Q: What is the target?

A: It is an SRPBCC family protein from Bacteroidota, possibly just one domain of it.

Q: Where does the binder sit, and what are the starting sequences?

A: The binder, a nanobody, covers a largely hydrophobic helical stretch and nearby loops with polar and charged residues. Numbering runs sequentially along each chain, without an antibody scheme.

Target: MNAPIDVVFAIVTNNQDWHYRSSLDDLEIIRTQGDIEEWEETANGVTIRFKTLEKIPHSFYSFKMDSKMFTGEWQATFEPEEGGKTLFTATEKIEYKNLIYRLVGYAFMDLNKFMTIYQEELTARIELEKTKAK

Starting nanobody: QVQLVETGGGLVQAGGSLRLSCAASGNISSIRNMGWFRQAPGKQRELVAAILEGGLKVYADSVKGRFTISRDNTKGSVYLQMNSLKPEDTAVYYCAASLYDELNYINTYWGRGTQVTVSS

Computed backbone of the complex, before any changes:
């Protein structure tokens, strides 16, 4: 990411600033206690519940996902790079609750599409923030 | 693009039957999977039944043996026969169809839904 680590971390972790993500129809923050947030994202009729697992400022951010069909965990690391840039590395692990849900998930959901679009739009959102910070 | 319209919902007493129909229009020849999902107030949308590419039929455990899914590929229609209905089957029932786009991503289309209410 072409921004300082504090800028990248702030944008990635700010659930109130989600409208740049075109794949989402809605994001609702359910509860906030300190660094722990619980929220729901709705995309194309499907709602997934999220909860912060760990939030280490400017270093690490993780949350879990839960839905009727699957559970998951998302993790990201943030490392400084030359030229005031940030190495942002995100991983996602999905576990379907049974074989039928796995087949249906593959037939009706495209999690790779969501991840690809997210990374593209995050990059663009970070570039926009850089033009404002002048 | 695909448009889906559900019909056949309504009010029925426990132990009764309903048959839901879903009519597809638009690019129906490209549809790979079709199915029925349902959503009760305050709950997440859940699978009821689907016909997957290759003709494989799958059912949620809660409806297996009571519900039957069928498909008419020539009309782009999918049907759900619901027998031995229970109050817990009360929900809005949504038809779903999925196909691959030009980038080989799966796109899923939903109908507006039809209300099914099962009274005790």
């Amino acid at each position: 990411m072409n921004a300082p680590i504090d800028v990248v971390f702030a944008i990635v972790t700010n659930n109130q600033d989600w409208h740049y993500r075109s794949s989402l129809d809605d994001l609702e923050i359910i509860r906030t206690q300190g660094d722990i947030e619980e929220w729901e994202e709705t995309a194309n009729g499907v709602t997934i519940r999220f909860k912060t697992l760990e939030k280490i400022p400017h270093s690490f951010y993780s949350f879990k996902m839960d839905s009727k069909m699957f559970t998951g965990e998302w993790q990201a690391t943030f490392e400084p790079e030359e030229g005031g840039k940030t190495l942002f590395t995100a991983t996602e692990k999905i576990e379907y609750k049974n074989l039928i849900y796995r087949l249906v998930g593959y037939a009706f959901m495209d999690l790779n599409k969501f991840m690809t679009i997210y990374q593209e739009e995050l990059t663009a959102r970070i570039e926009l923030e850089k033009t404002k910070a002048k | 693009q695909v448009q889906l319209v559900e019909t056949g919902g309504g009010l029925v007493q426990a132990g009764g039957s309903l048959r839901l129909s879903c009519a597809a229009s638009g690019n129906i020849s490209s549809i790979r999977n079709m199915g029925w999902f349902r959503q009760a107030p305050g709950k997440q949308r859940e699978l009821v039944a689907a016909i997957l590419e290759g003709g494989l039929k799958v059912y949620a455990d809660s409806v297996k043996g009571r519900f039957t899914i069928s498909r008419d590929n020539t009309k782009g229609s999918v049907y759900l026969q619901m027998n031995s209905l229970k109050p817990e089957d009360t929900a809005v029932y949504y038809c779903a169809a999925s196909l691959y786009d030009e980038l080989n991503y799966i796109n899923t289309y939903w109908g507006r839904g039809t209300q099914v209410t099962v009274s005790s």

Nothing here is measured in a lab: both structures and outcomes are computed predictions. Every substitution is in the nanobody, and each round is made on, and compared with, the best design so far.

Q: How does the variant with methionine in place of Ser98 and valine in place of Ile106 fare?

A: It is predicted to fare far worse. Both CDR3 residues originally touch the target's Phe108, with Ser98 hydrogen-bonding to the backbone of its Ala107 and Ile106 to its Asp110. The variant has no reliable placement, so neither substitution can be singled out.

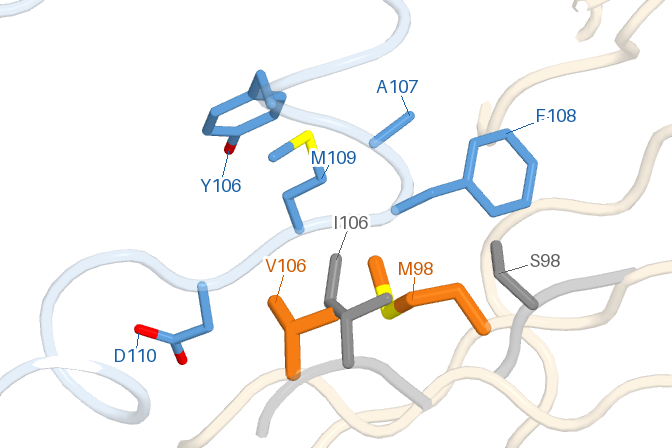
Methionine in place of Ser98 and valine in place of Ile106 near the target's Ala107, Phe108 and Asp110, with old side chains gray, new ones orange and target residues blue. Each close-up shows one of several predicted models, with close polar atoms joined by dashes; some don't hold up in repeat predictions, and the text doesn't count them.

Q: Is binding worse with alanine in place of Ser30 and glycine in place of Asn104?

A: No, it is predicted to be about equivalent. Position 30 in CDR1 has no lasting target contact, and position 104 in CDR3 only grazes the target's Asp110, before and after. The starting design stays.

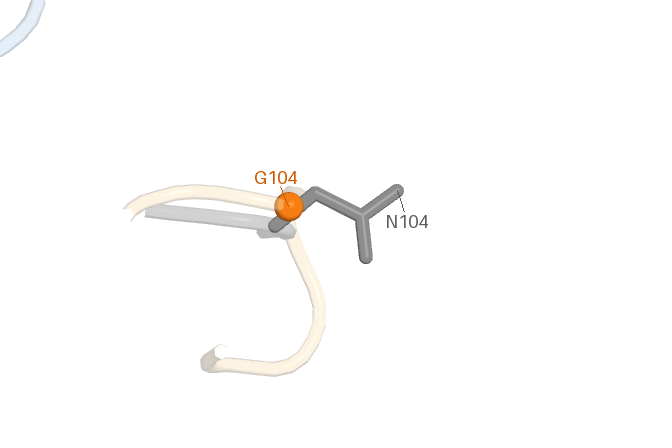
Glycine in place of Asn104, with no target residue near enough to draw.

Q: Does leucine in place of Ala96 make a better binder?

A: Yes, the prediction says it does. Both side chains, at the base of CDR3, contact the target's Phe108, but leucine probably fills the space beside the ring more fully. It is carried forward, although the nanobody's Gln44 loses two hydrogen bonds.

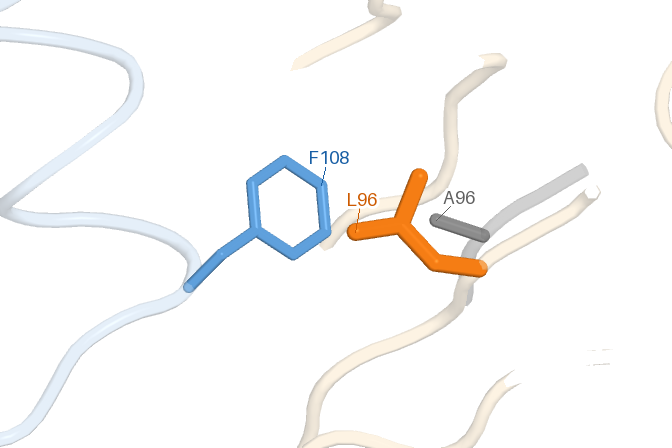
Leucine in place of Ala96, beside the target's Phe108.

Q: Does tryptophan in place of Asn33 leave binding unchanged?

A: No, predicted binding drops sharply. In CDR1, Asn33 hydrogen-bonds to the backbone of the target's Ala107 and rests against its Phe108. Tryptophan gives no dependable pose, plausibly because its large ring cannot fit there and keep that bond.

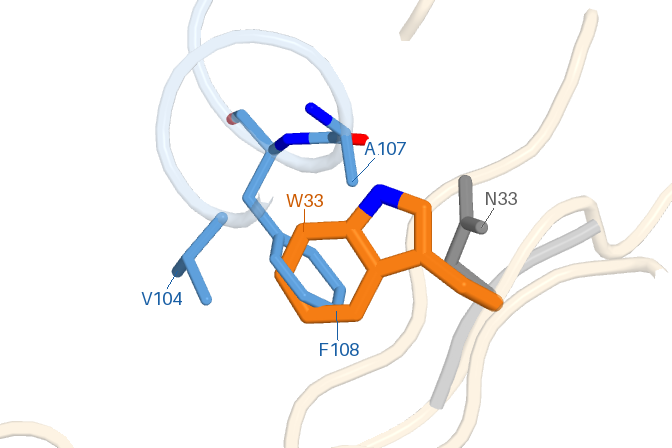
Tryptophan in place of Asn33, overlaid on the earlier pose near the target's Val104, Ala107 and Phe108.

Q: How do arginine in place of Leu103 and phenylalanine in place of Tyr105 fare?

A: The pair is predicted to fare better and is kept. In CDR3, Leu103 has no stable contact, whereas arginine's long, positive side chain forms a salt bridge with the target's Glu120. The ring at 105 shifts from the target's Asp110 and Lys113 to its Lys113 and Thr116. Either substitution could contribute.

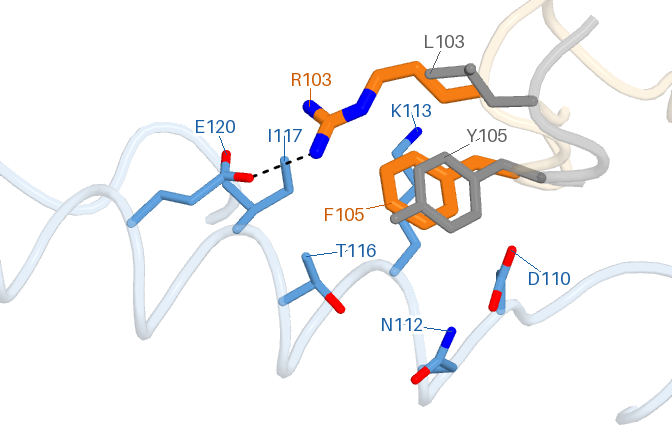
Arginine in place of Leu103 and phenylalanine in place of Tyr105, near the target's Lys113, Thr116 and Glu120.

Q: Is binding worse with histidine in place of Leu96 and leucine in place of Phe105?

A: Yes, it is predicted to be much worse. Histidine still meets the target's Phe108 but brings polar atoms to a greasy spot. Leucine keeps the target's Lys113 and loses its Thr116. Both are plausible costs, and this round cannot separate them.

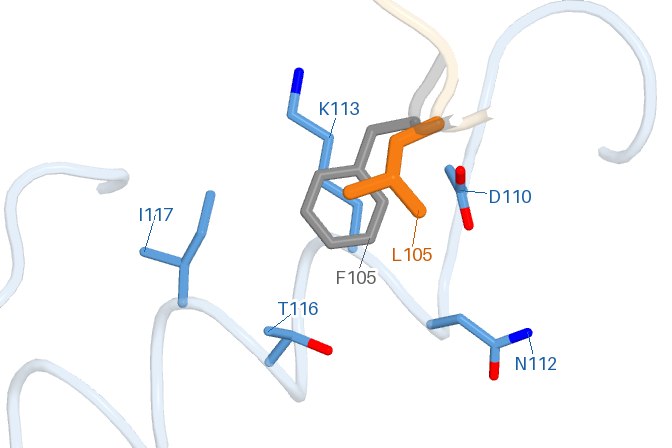
Leucine in place of Phe105, near the target's Lys113 and Thr116.

Q: Do aspartate in place of Asn104 and leucine in place of Ile106 improve the binder?

A: Yes, by prediction, and both are carried forward. Aspartate, like asparagine, only brushes the target's Asp110. Leucine keeps isoleucine's contacts with the target's Phe108 and Asp110 and also reaches its Ala107, perhaps because it branches farther from the backbone. The framework's Arg45 gains hydrogen bonds to the target's Asn44 and Gly45 while other bonds there go, so the credit cannot be assigned.

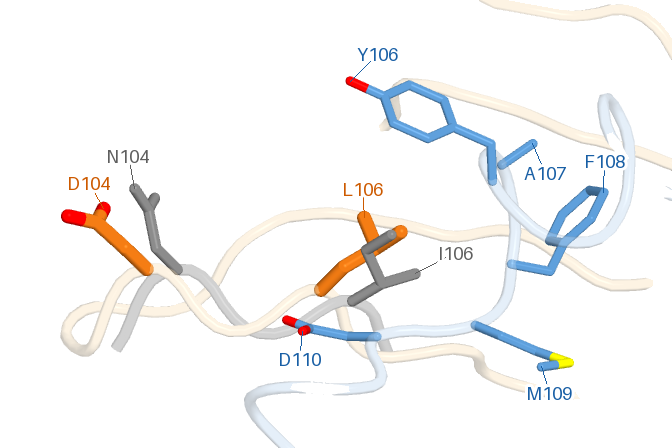
Aspartate in place of Asn104 and leucine in place of Ile106, near the target's Ala107, Phe108 and Asp110.

Q: Do serine in place of Ala97 and aspartate in place of Asn107 leave binding unchanged?

A: No, predicted binding goes down. In CDR3, position 97 hardly meets the target's Phe108 either way, while position 107 trades a hydrogen bond to the target's Lys113 for a salt bridge. That trade does not obviously explain the decline, though the nanobody's Arg45 also loses hold of the target's Asn44.

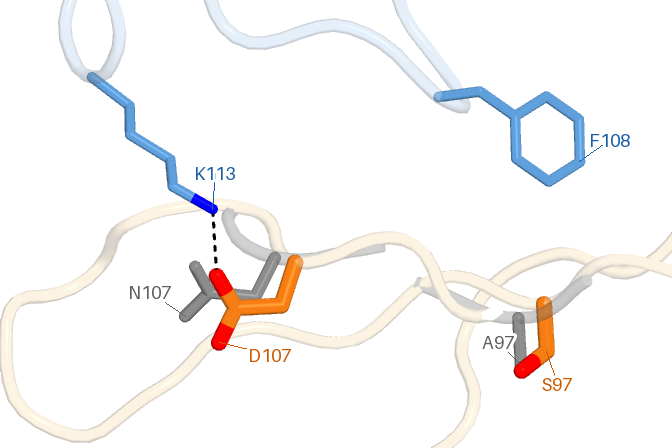
Serine in place of Ala97 and aspartate in place of Asn107, near the target's Phe108 and Lys113.

Q: How does the variant with aspartate in place of Ala50 and tyrosine in place of Ala97 fare?

A: It fares far worse in the prediction. Position 50 in CDR2 still lies against the target's Phe108, now pressing a charge onto a nonpolar ring. Tyrosine adds bulk while remaining at the fringe of that ring. Either could be responsible.

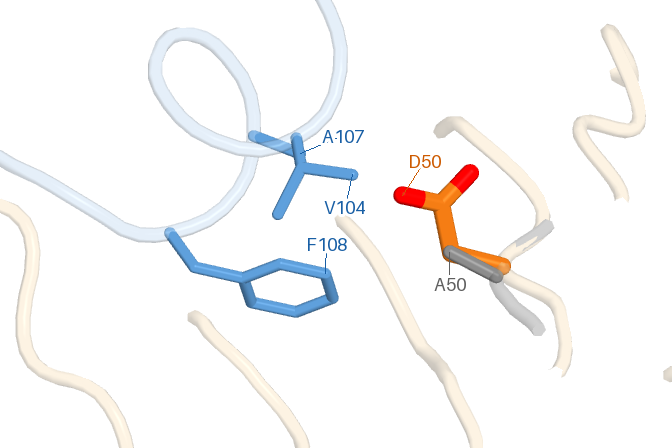
Aspartate in place of Ala50, near the target's Val104, Ala107 and Phe108.

Q: Is binding worse with leucine in place of Arg103?

A: Yes, it is predicted to be far worse. Leucine cannot form the salt bridge to the target's Glu120, and no trustworthy pose emerges. The bridge seems important to this design, although earlier designs dock with leucine here.

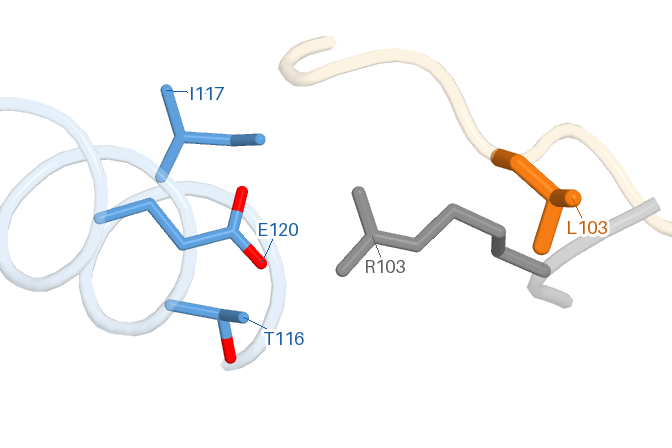
Leucine in place of Arg103, overlaid on the earlier pose near the target's Thr116, Ile117 and Glu120.

Q: Does leucine in place of Phe105, on its own, make a better binder?

A: No, a worse one is predicted. Phenylalanine by now spans the target's Lys113, Thr116 and Ile117, while leucine reaches only Lys113. A broad ring seems to cover this helix face better.

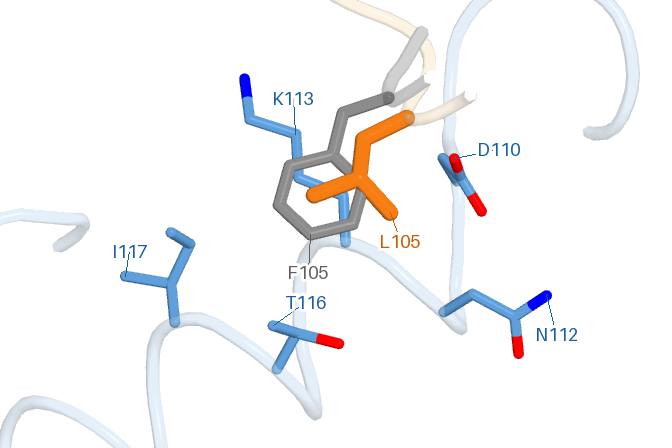
Leucine in place of Phe105, near the target's Lys113, Thr116 and Ile117.

Q: Does glycine in place of Phe105 leave binding unchanged?

A: No, predicted binding falls steeply. With no side chain, glycine loses all that packing and merely skims the target's Asp110. The nanobody's Arg103 also loses its bridge to the target's Glu120, suggesting that the ring helps position the loop.

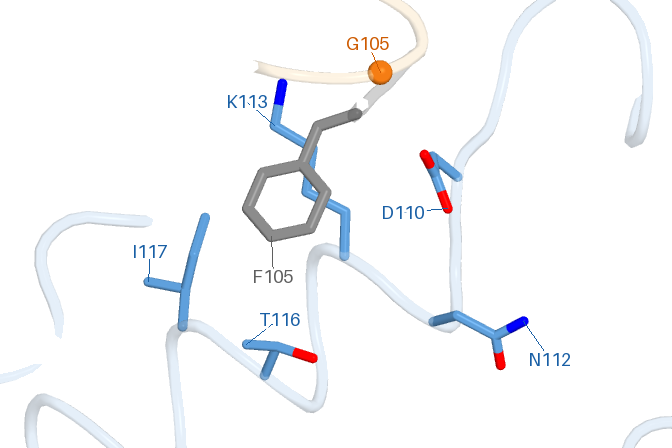
Glycine in place of Phe105, near the target's Asp110, Lys113, Thr116 and Ile117.

Q: How do alanine in place of Val58 and serine in place of Ala97 fare?

A: They are predicted to fare about equally with the best design so far, which stays. Alanine in CDR2 keeps valine's contact with the target's Ile100, and position 97 remains marginal. Serine's apparent harmlessness here suggests that aspartate at 107 causes the earlier decline.

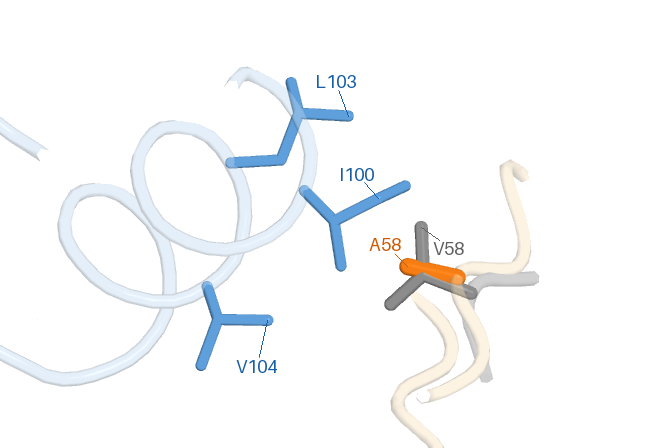
Alanine in place of Val58, near the target's Ile100, Leu103 and Val104.

Q: Is binding worse with phenylalanine in place of Leu96?

A: Yes, far worse by prediction. The new ring still contacts the target's Phe108, but the nanobody's Asn33 stops doing so, and its Arg45 lets go of the target's Asn44. Leucine seems to fill this space, while a rigid ring may push the partners out of register.

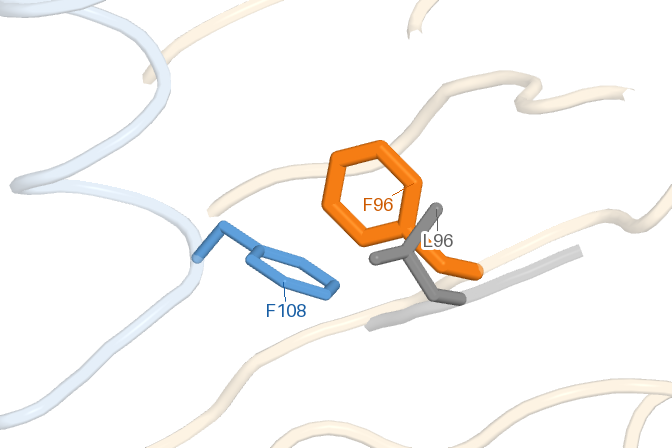
Phenylalanine in place of Leu96, beside the target's Phe108.

Q: Does phenylalanine in place of Leu96, together with arginine in place of Asp104, make a better binder?

A: No, a much worse one is predicted. Arginine, like aspartate, scarcely reaches the target's Asp110. Phenylalanine again meets the target's Phe108 as the nanobody's Asn33 loses it. Since phenylalanine alone already costs heavily, this says little about arginine.

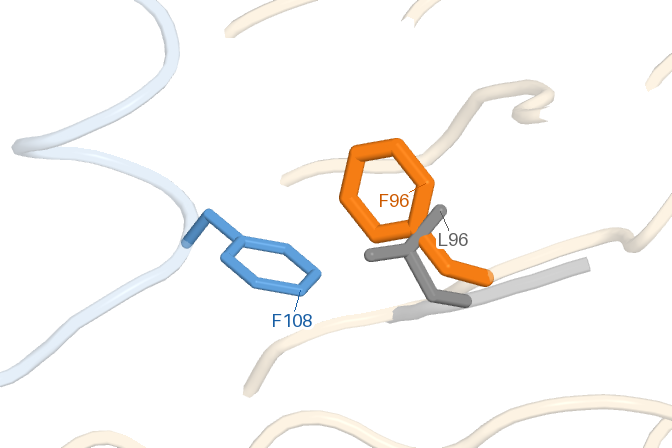
Phenylalanine in place of Leu96, next to the target's Phe108.

Q: Do phenylalanine in place of Met34 and glutamate in place of Phe105 leave binding unchanged?

A: No, predicted binding goes down a long way. Position 34 in CDR1 stays at the edge of the target's Phe108. Glutamate forms a salt bridge with the target's Lys113 but gives up the ring's packing. That fits the other losses at 105, though the added bulk at 34 may also hurt.

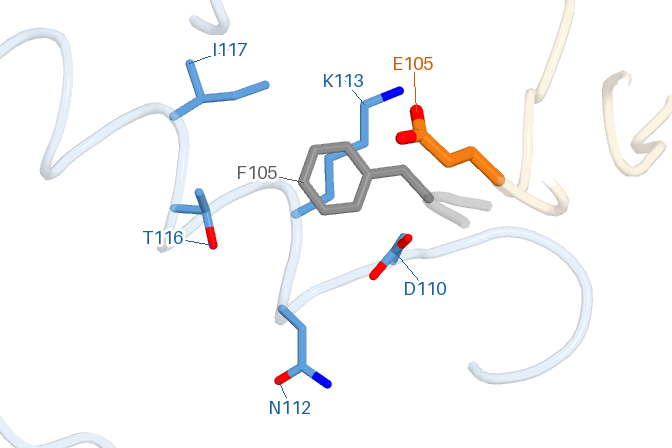
Glutamate in place of Phe105, near the target's Lys113, Thr116 and Ile117.

Q: Which design is best overall?

A: It is the one with Leu96, Arg103, Asp104, Phe105 and Leu106, predicted to bind far better than the start, with a confidently modelled interface.

Final nanobody: QVQLVETGGGLVQAGGSLRLSCAASGNISSIRNMGWFRQAPGKQRELVAAILEGGLKVYADSVKGRFTISRDNTKGSVYLQMNSLKPEDTAVYYCLASLYDERDFLNTYWGRGTQVTVSS

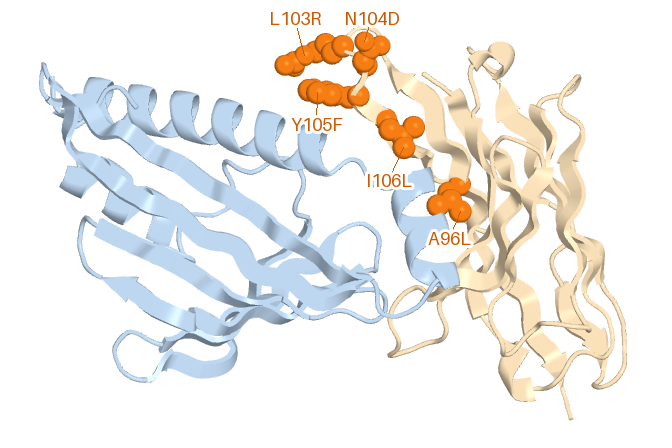
The whole final complex, with the target pale blue, the nanobody pale orange and the changed side chains as orange spheres.

Q: What does this target want from a binder?

A: The predictions favor a snug surround for the target's Phe108, built from the nanobody's Ala50, Leu96 and Leu106, with its small polar Asn33 and Ser98 hydrogen-bonding to the backbone of the target's Ala107. Along the adjoining helix, they favor arginine at 103 for the target's Glu120, phenylalanine at 105 across its Lys113, Thr116 and Ile117, and probably neutral asparagine at 107. The framework's Phe37 and Leu47 cover the target's Val104, while framework residues 44 to 46 add polar contacts. Nanobody positions 30, 58 and 104 appear more forgiving.

The predictions argue against large rings at 33 or 96, removing the charge at 103, and shrinking the side chain at 105. Less certainly, since these come from paired substitutions, they disfavor acidic residues at 50, 105 and 107, even where a new salt bridge forms.